Interviewer: What surface of the target does this minibinder cover?

Designer: It covers a mostly helical patch on a bacterial DUF1858 domain-containing protein, where valines and a phenylalanine form a nonpolar area among asparagines, lysines and an aspartate.

Interviewer: The target sequence is: MITENDKIADVLTKYPHLKEKLIQRSPKFSNLSNPIVFKVVGKFAQIKDVAKNTGEDLEELLSFLNQHRSE

The starting binder is: SEDVDGLTREEALERLARMLREVGDVLDRVFRAARRRGLLARAERIRSAAVSVFWRIFSVSVEGPGMDDEEFARRFRRAARDRRRMIRRLAAQ

Predicted complex (target, then binder):
């Protein structure tokens, strides 16, 4: 189960298809395709940080990620 | 057209990418040292502050192509100050 304290890079490494799902949800996530961004920001940014910095509602983002993690 | 520090827009964007890598490298070293010493609250505070700086630098890179020169220069200068401040803070840890 994905939680607010999980690192975005770990989540997207474990569930690679979620990157595309996030970009489909909002184009502001398209920057996660940048290798420099992914390597640096993803190493330290937790899901709660992603929500805060993108303006996404944390609970909705977590529900979305967990809903789609097994697809 | 005139840009920050005499850089073209392209040069400024490359400089922003270097800032991201530099903060990330220093943070990685400081974060690992704090964890090895059992200073977990300090490590979390450092991580959280650094992510905010990363995002500010990154957002200038992403949004920059659509900004006028004055706004870009202002945002670039803020990102550079934030990077310097973060590096000093990490060095004091």
């Amino acid at each position: 189960m994905i939680t607010e304290n999980d690192k975005i890079a770990d989540v997207l490494t474990k569930y690679p298809h979620l990157k595309e799902k996030l970009i489909q949800r909002s184009p502001k996530f398209s920057n996660l395709s940048n290798p420099i961004v992914f390597k640096v920001v993803g190493k330290f940014a937790q899901i709660k940080d992603v929500a805060k910095n993108t303006g996404e509602d944390l609970e909705e983002l977590l529900s979305f990620l967990n809903q789609h993690r097994s697809e | 057209s005139e840009d920050v520090d005499g850089l073209t827009r392209e040069e400024a964007l490359e400089r922003l990418a270097r800032m991201l890598r530099e903060v990330g490298d220093v943070l990685d070293r400081v974060f690992r040292a704090a964890r090895r010493r059992g200073l977990l609250a300090r490590a979390e505070r450092i991580r959280s502050a650094a992510v905010s700086v990363f995002w500010r630098i990154f957002s200038v890179s992403v949004e920059g192509p659509g900004m006028d020169d004055e706004e870009f220069a202002r945002r670039f200068r803020r990102a550079a100050r934030d990077r310097r401040r973060m590096i000093r803070r990490l060095a004091a840890q």

What kind of evidence do we have?

Designer: Every structure and outcome here is a computed prediction, with no measured affinity to back it. Each trial mutates the current lead, the best design so far, and is compared with it.

Interviewer: What happens with W55Q, in the binder's second helix?

Designer: Predicted affinity falls. Binder Trp55 rests against target Asn53 and Thr54, and with glutamine there the binder cannot be placed reliably. The broad indole ring probably supplies packing that a smaller, flexible amide cannot, even against polar neighbours.

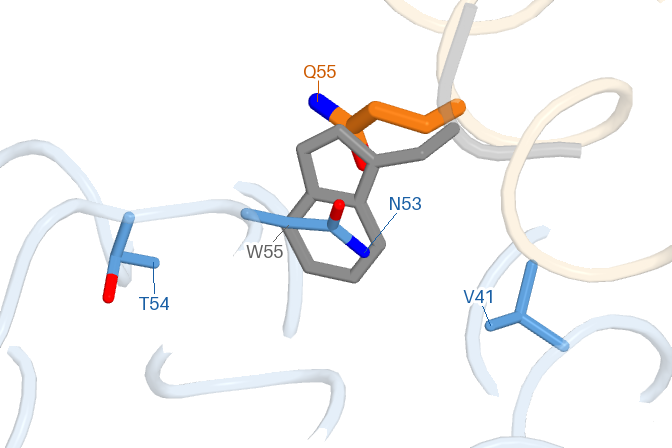
W55Q beside target Val41, Asn53 and Thr54, with the old side chain in gray, the new one in orange and target residues in blue. In every panel, a dashed line is a polar contact in that particular model; a bond that most other predictions lack is treated as absent in the text.

Interviewer: And D28S, in the first helix?

Designer: It is predicted to be harmless. Binder Asp28 forms a salt bridge with target Lys43, whereas serine only grazes Lys43 and Phe44. That charge pair seems dispensable, but without a gain the current lead stays.

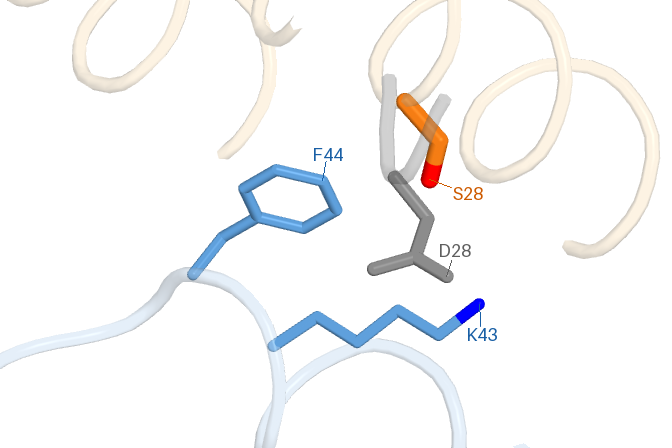
D28S with target Lys43 and Phe44.

Interviewer: What about R47W and F58H together, both in the second helix?

Designer: The modelled interface deteriorates. Binder Arg47 makes a salt bridge to target Asp49 and a hydrogen bond to the backbone of Phe44, while binder Phe58 lies against target Asn31 and Val37. The variant has no dependable pose, and this trial alone cannot divide the blame.

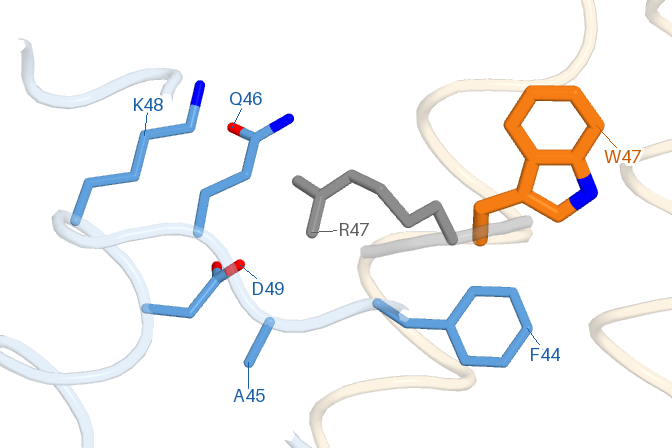
R47W laid onto the earlier design's pose, near target Phe44, Gln46 and Asp49.

Interviewer: Suppose R47H is combined with W55Q.

Designer: Predicted affinity falls sharply, and the binder's placement is again uncertain. Since W55Q alone costs less, R47H appears to add damage. Histidine is shorter than arginine and mostly uncharged, so it is probably a poor partner for target Asp49.

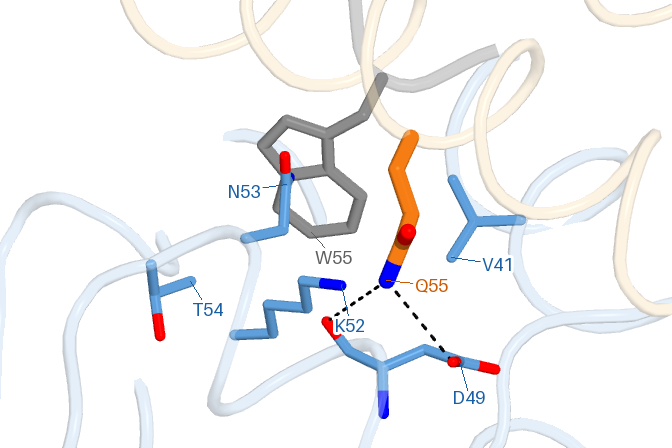
W55Q with target Asp49, Lys52, Asn53 and Thr54.

Interviewer: How does D28E fare?

Designer: Predicted affinity holds steady. Glutamate keeps the negative charge, but leans on target Phe44 instead of pairing with Lys43. As with serine, losing the salt bridge has no evident cost.

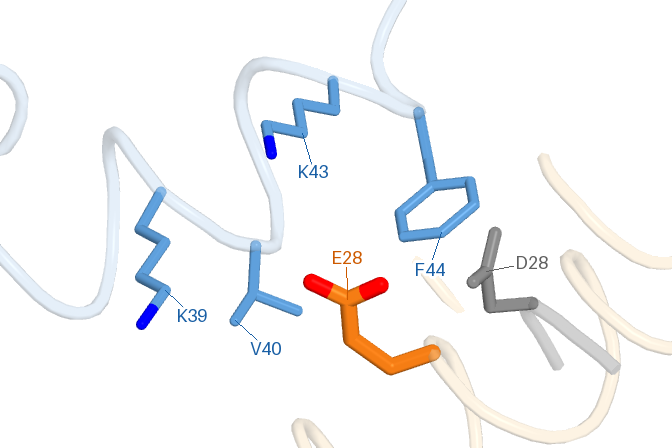
D28E with target Lys39, Val40, Lys43 and Phe44.

Interviewer: What does R47W do by itself?

Designer: It is predicted to be harmful, so the earlier decline can occur without F58H. No reliable pose shows where the tryptophan goes. It cannot replace arginine's salt bridge to target Asp49, and I infer that arginine's polar contacts outweigh any repulsion from the nearby target Lys48.

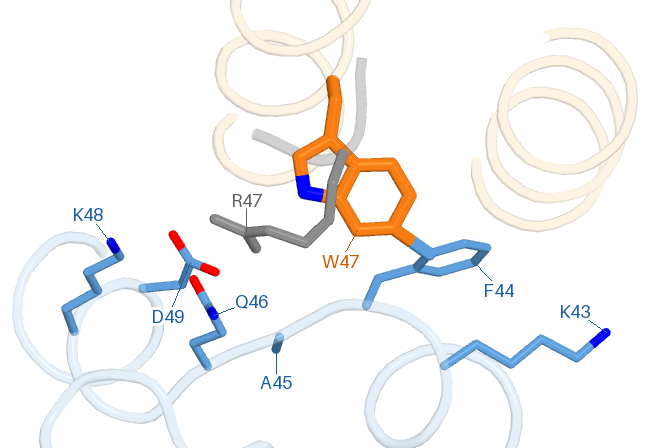
R47W with target Phe44, Gln46, Lys48 and Asp49.

Interviewer: And S52V, in the second helix?

Designer: The modelled interface is about as good as before. Binder Ser52 only brushes target Lys52, and valine only brushes Asn53. Neither is much engaged, which may explain the tolerance.

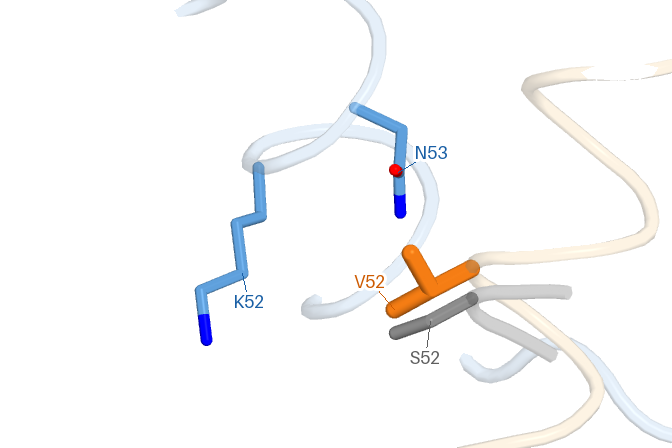
S52V with target Lys52 and Asn53.

Interviewer: What about the neighbouring mutation, V51Y?

Designer: The modelled interface deteriorates badly. Binder Val51 nestles against target Phe44, Ala45 and Asp49, and the tyrosine variant finds no convincing pose. A space that suits a compact, branched side chain probably cannot take a long aromatic one.

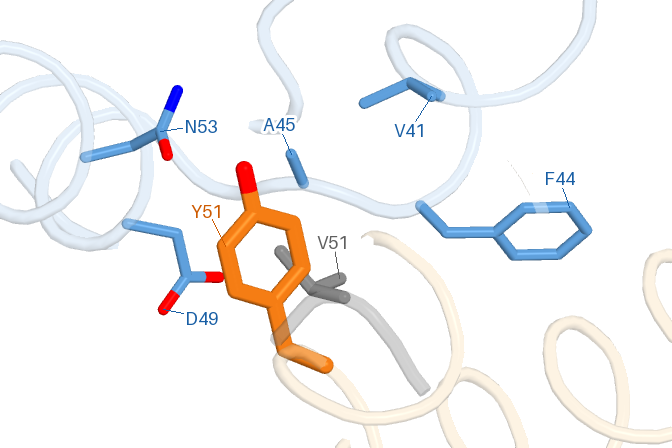
V51Y with target Phe44, Ala45 and Asp49.

Interviewer: Back in the first helix, what comes of F31L?

Designer: Predicted affinity rises greatly, and this becomes the current lead. Binder Phe31 has no consistent contact with the target, but leucine settles against target Phe44, while binder Arg47 stops packing on that residue. Leucine is still nonpolar, and its smaller, branched shape may fit beside the target's ring more easily.

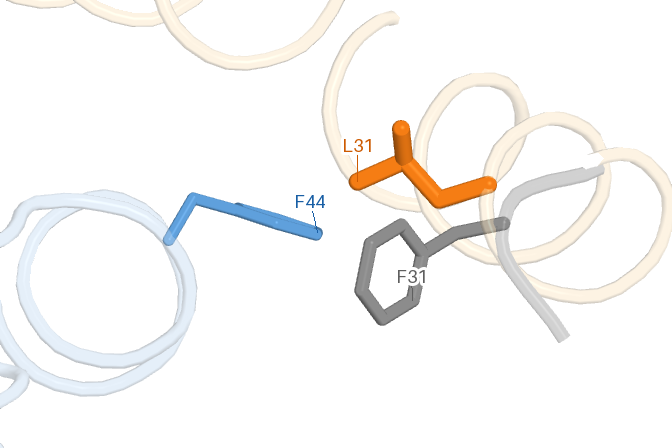
F31L with target Phe44.

Interviewer: With Leu31 carried forward, what does L27N do?

Designer: It is predicted to be very harmful. Binder Leu27, a turn from Leu31, touches target Phe44, and so does the asparagine. The likely problem is the quality of that contact, since a polar amide is costly to bury against a nonpolar ring. A hydrogen bond that the current lead makes from binder Ser52 to target Asn53 also disappears.

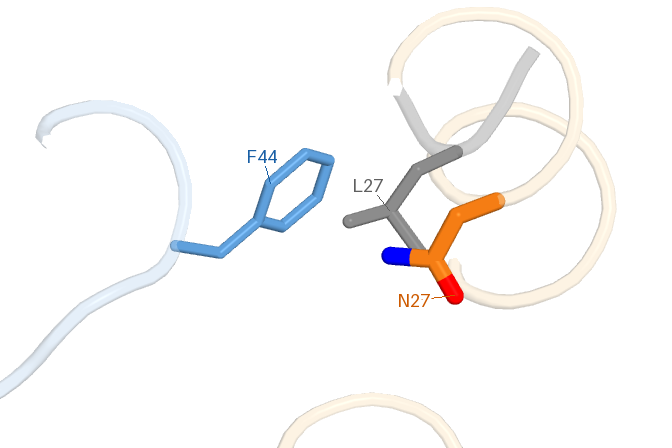
L27N with target Phe44.

Interviewer: And V30A, in the same helix?

Designer: Predicted affinity is essentially unchanged. Neither valine nor alanine keeps in contact with the target here, so trimming the side chain removes nothing obvious from the interface.

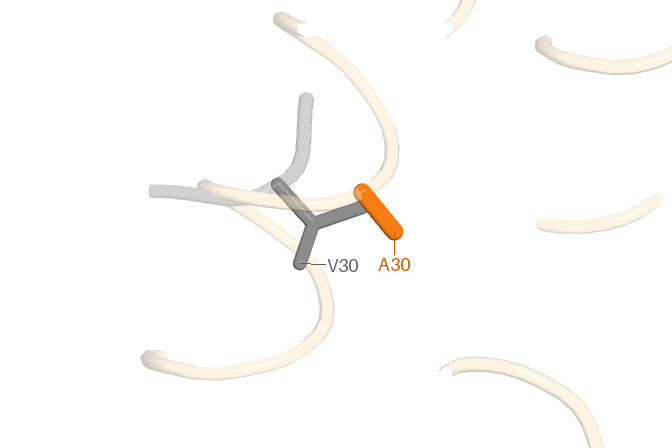
V30A, with no target residue close enough to be drawn.

Interviewer: What about E44V with V62A, toward opposite ends of the second helix?

Designer: Together they lower predicted affinity. Binder Glu44 loses its salt bridge to target Lys48 on becoming valine. Binder Val62 sits against target Asn31, which the shorter alanine scarcely reaches. Either loss, or both, could be responsible.

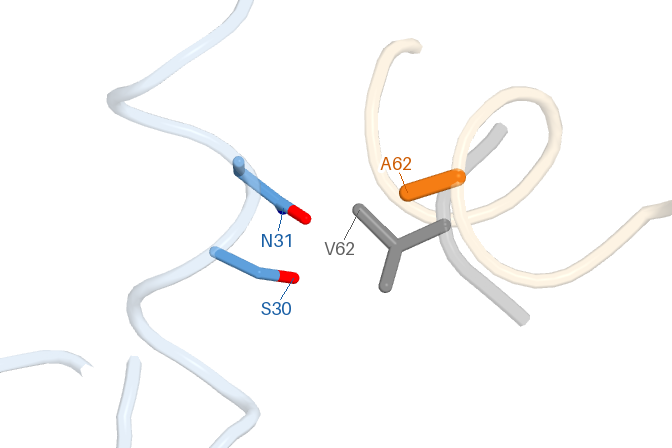
V62A with target Ser30 and Asn31.

Interviewer: How does S48L, also in that helix, turn out?

Designer: The modelled interface deteriorates. Binder Ser48 lightly touches target Asp49 and Lys52, while leucine just skims Asp49. Elsewhere, binder Ala17 gains contact with target Ile36, but binder Ser52 loses its hydrogen bond to target Asn53. A larger, greasy side chain may sit poorly by these charges and shift the binder.

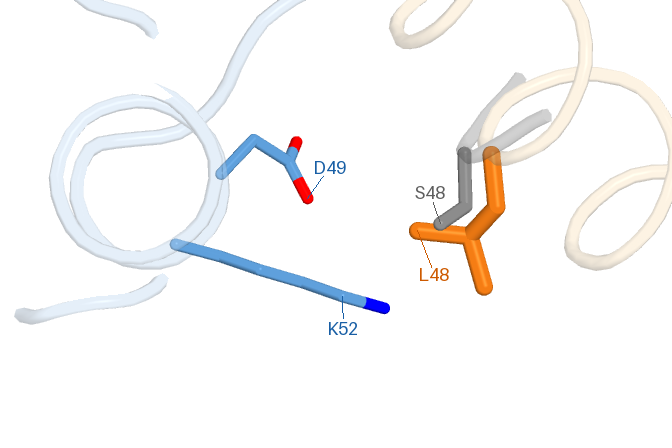
S48L with target Asp49 and Lys52.

Interviewer: What happens when G24S and L31N go into the first helix?

Designer: The pair is predicted to be harmful. Binder Gly24 hardly meets target Phe44, while serine rests on Val40, and binder Asn31 still touches Phe44. Packing is lost between binder Phe54 and target Phe44, and between binder Val62 and target Asn31. An amide against the ring recalls L27N, but neither mutation is tested alone.

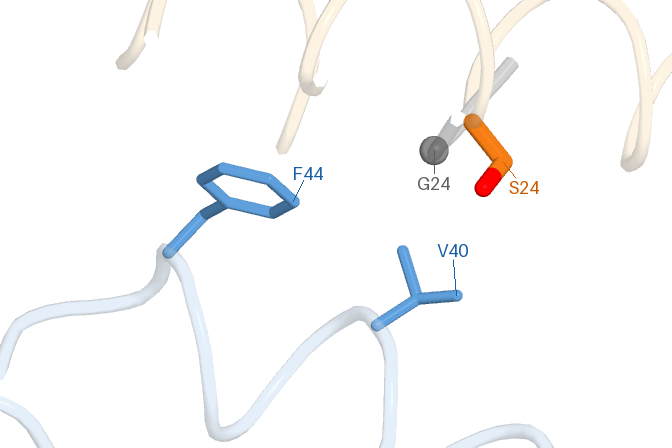
G24S with target Val40 and Phe44.

Interviewer: And R32Q with S52Y, one in each of those helices?

Designer: Predicted affinity stays about level. Glutamine removes binder Arg32's positive charge from beside target Lys43, while tyrosine trades binder Ser52's hydrogen bond to target Asn53 for a glancing touch. The effects could cancel, or both could be small. Neither mutation is kept.

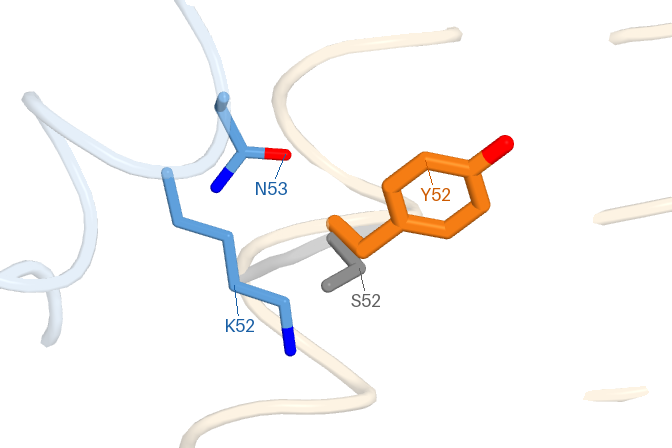
S52Y with target Lys52 and Asn53.

Interviewer: What does F54L do in the second helix?

Designer: The modelled interface improves, and Leu54 joins Leu31 in the current lead. Binder Phe54 lies against target Val41 and Phe44, whereas leucine keeps only Phe44, and binder Ser52's hydrogen bond to target Asn53 goes too. Those losses don't explain a gain. Perhaps less bulk lets the helix sit more comfortably.

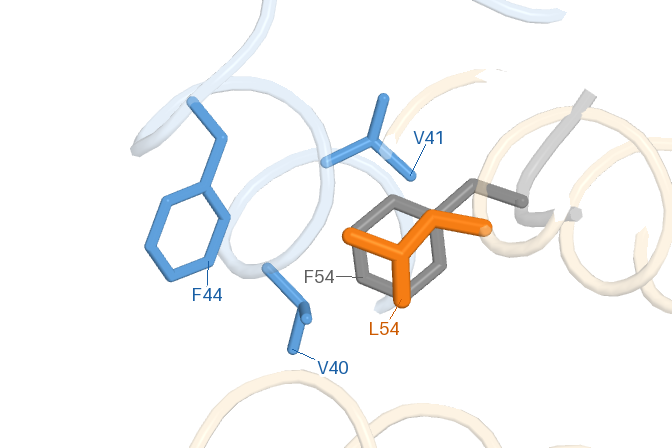
F54L with target Val40, Val41 and Phe44.

Interviewer: What if S52H is paired with the reversal, L54F?

Designer: Predicted affinity falls. Binder His52 hydrogen-bonds to target Asn53, which serine only grazes in the current lead, and binder Phe54 reaches target Val40 and Val41 as well as Phe44. More contacts evidently need not mean a better design. The previous trial points to phenylalanine as the cause, though histidine's share is unknown.

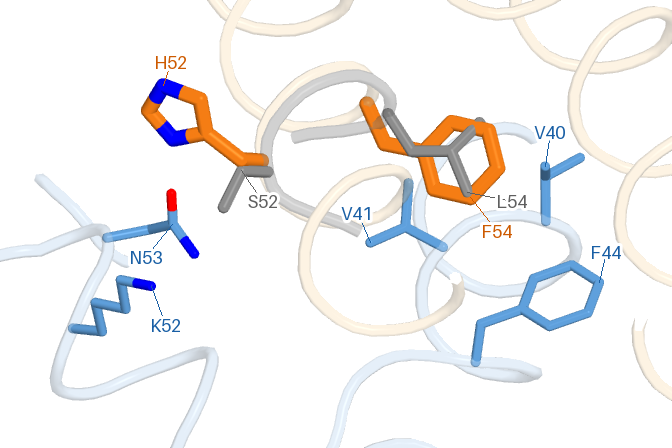
L54F and S52H with target Val40, Val41, Phe44, Lys52 and Asn53.

Interviewer: How about D28F together with F58G?

Designer: The combination is predicted to be helpful, and both enter the current lead. Binder Phe28 gives up aspartate's salt bridge to target Lys43 and offers a nonpolar ring to Phe44. Binder Phe58 covers target Asn31, Val37, Phe38 and Val41, while glycine makes only faint contact with Asn31 and Val37.

Other binder residues gain contacts: Ser52 hydrogen-bonds to target Asn53, Leu54 meets target Val40, and the Trp55 backbone hydrogen-bonds to target Asn31. Removing a ring may let the helix settle closer, or the new ring may supply the benefit. The trial cannot separate them.

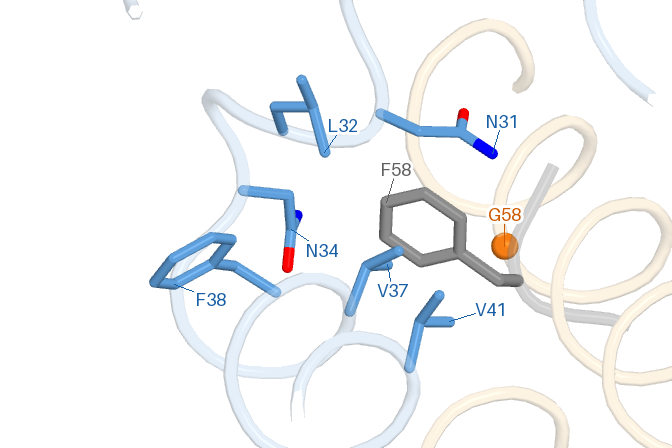
F58G with target Asn31, Val37, Phe38 and Val41.

Interviewer: And L54W?

Designer: Predicted affinity falls steeply. Binder Leu54 sits against target Val40 and Phe44, whereas tryptophan leaves Phe44 and lies across Val37, Val40 and Val41. Binder Leu20 shifts from target Val37 to Ile36, and binder Ser48 gains a hydrogen bond to target Lys52. Meanwhile, binder Trp55 loses target Val41, and binder Ser59 loses a hydrogen bond to target Asn31. With phenylalanine also trailing leucine, large rings seem to crowd this position.

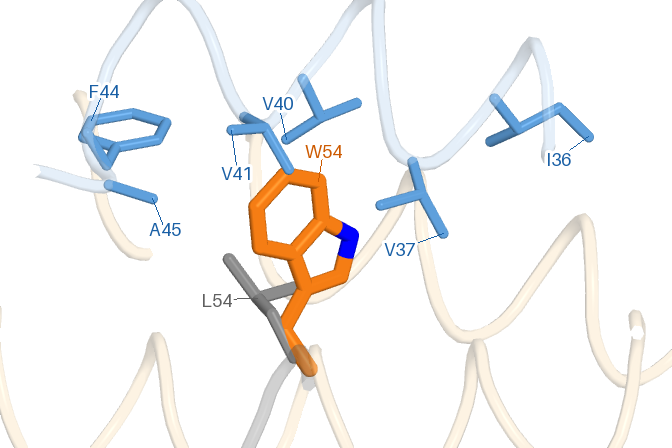
L54W with target Val37, Val40, Val41 and Phe44.

Interviewer: Which design is best overall?

Designer: It is the one carrying D28F, F31L, F54L and F58G. Its interface is confidently modelled, and its predicted affinity is far above that of the start.

Its sequence is: SEDVDGLTREEALERLARMLREVGDVLFRVLRAARRRGLLARAERIRSAAVSVLWRIGSVSVEGPGMDDEEFARRFRRAARDRRRMIRRLAAQ

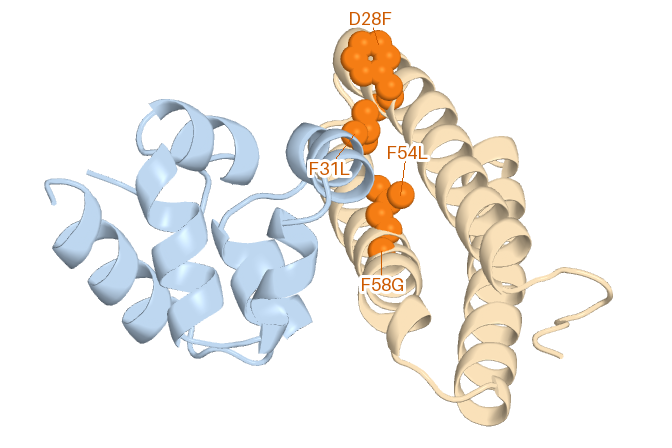
The whole final complex, with the target in pale blue, the binder in pale orange and the side chains that differ from the start as orange spheres.

Interviewer: So what does this target want from a binder?

Designer: The predictions favor a nonpolar cluster around target Phe44, made by binder Leu27, Phe28, Leu31, Val51 and Leu54, with Leu20 covering target Val37 and Val40. Size matters within it: leucine at 31 and 54 and valine at 51 do better than the aromatic alternatives tried. A large ring does suit binder position 55, where tryptophan spans target Asn31, Leu32, Val41, Val50, Asn53 and Thr54. Phe28 and Gly58 are supported only as a pair.

Around that cluster, they favor binder Arg47, which reaches target Asp49 and the Phe44 backbone. Binder Glu44, paired with target Lys48, and binder Val62, now against target Ser30 and Asn34, also look worth keeping, though they are only changed together. Binder Ser52 and Ser59 hydrogen-bond to target Asn53 and Asn31 respectively, but position 52 tolerates some substitutions, as do 28 and 30.

The predictions argue against aromatic bulk at binder positions 31, 51 and 54, leucine at 48, replacing Arg47 or Trp55, and a polar amide facing target Phe44 from position 27 or, less certainly, 31.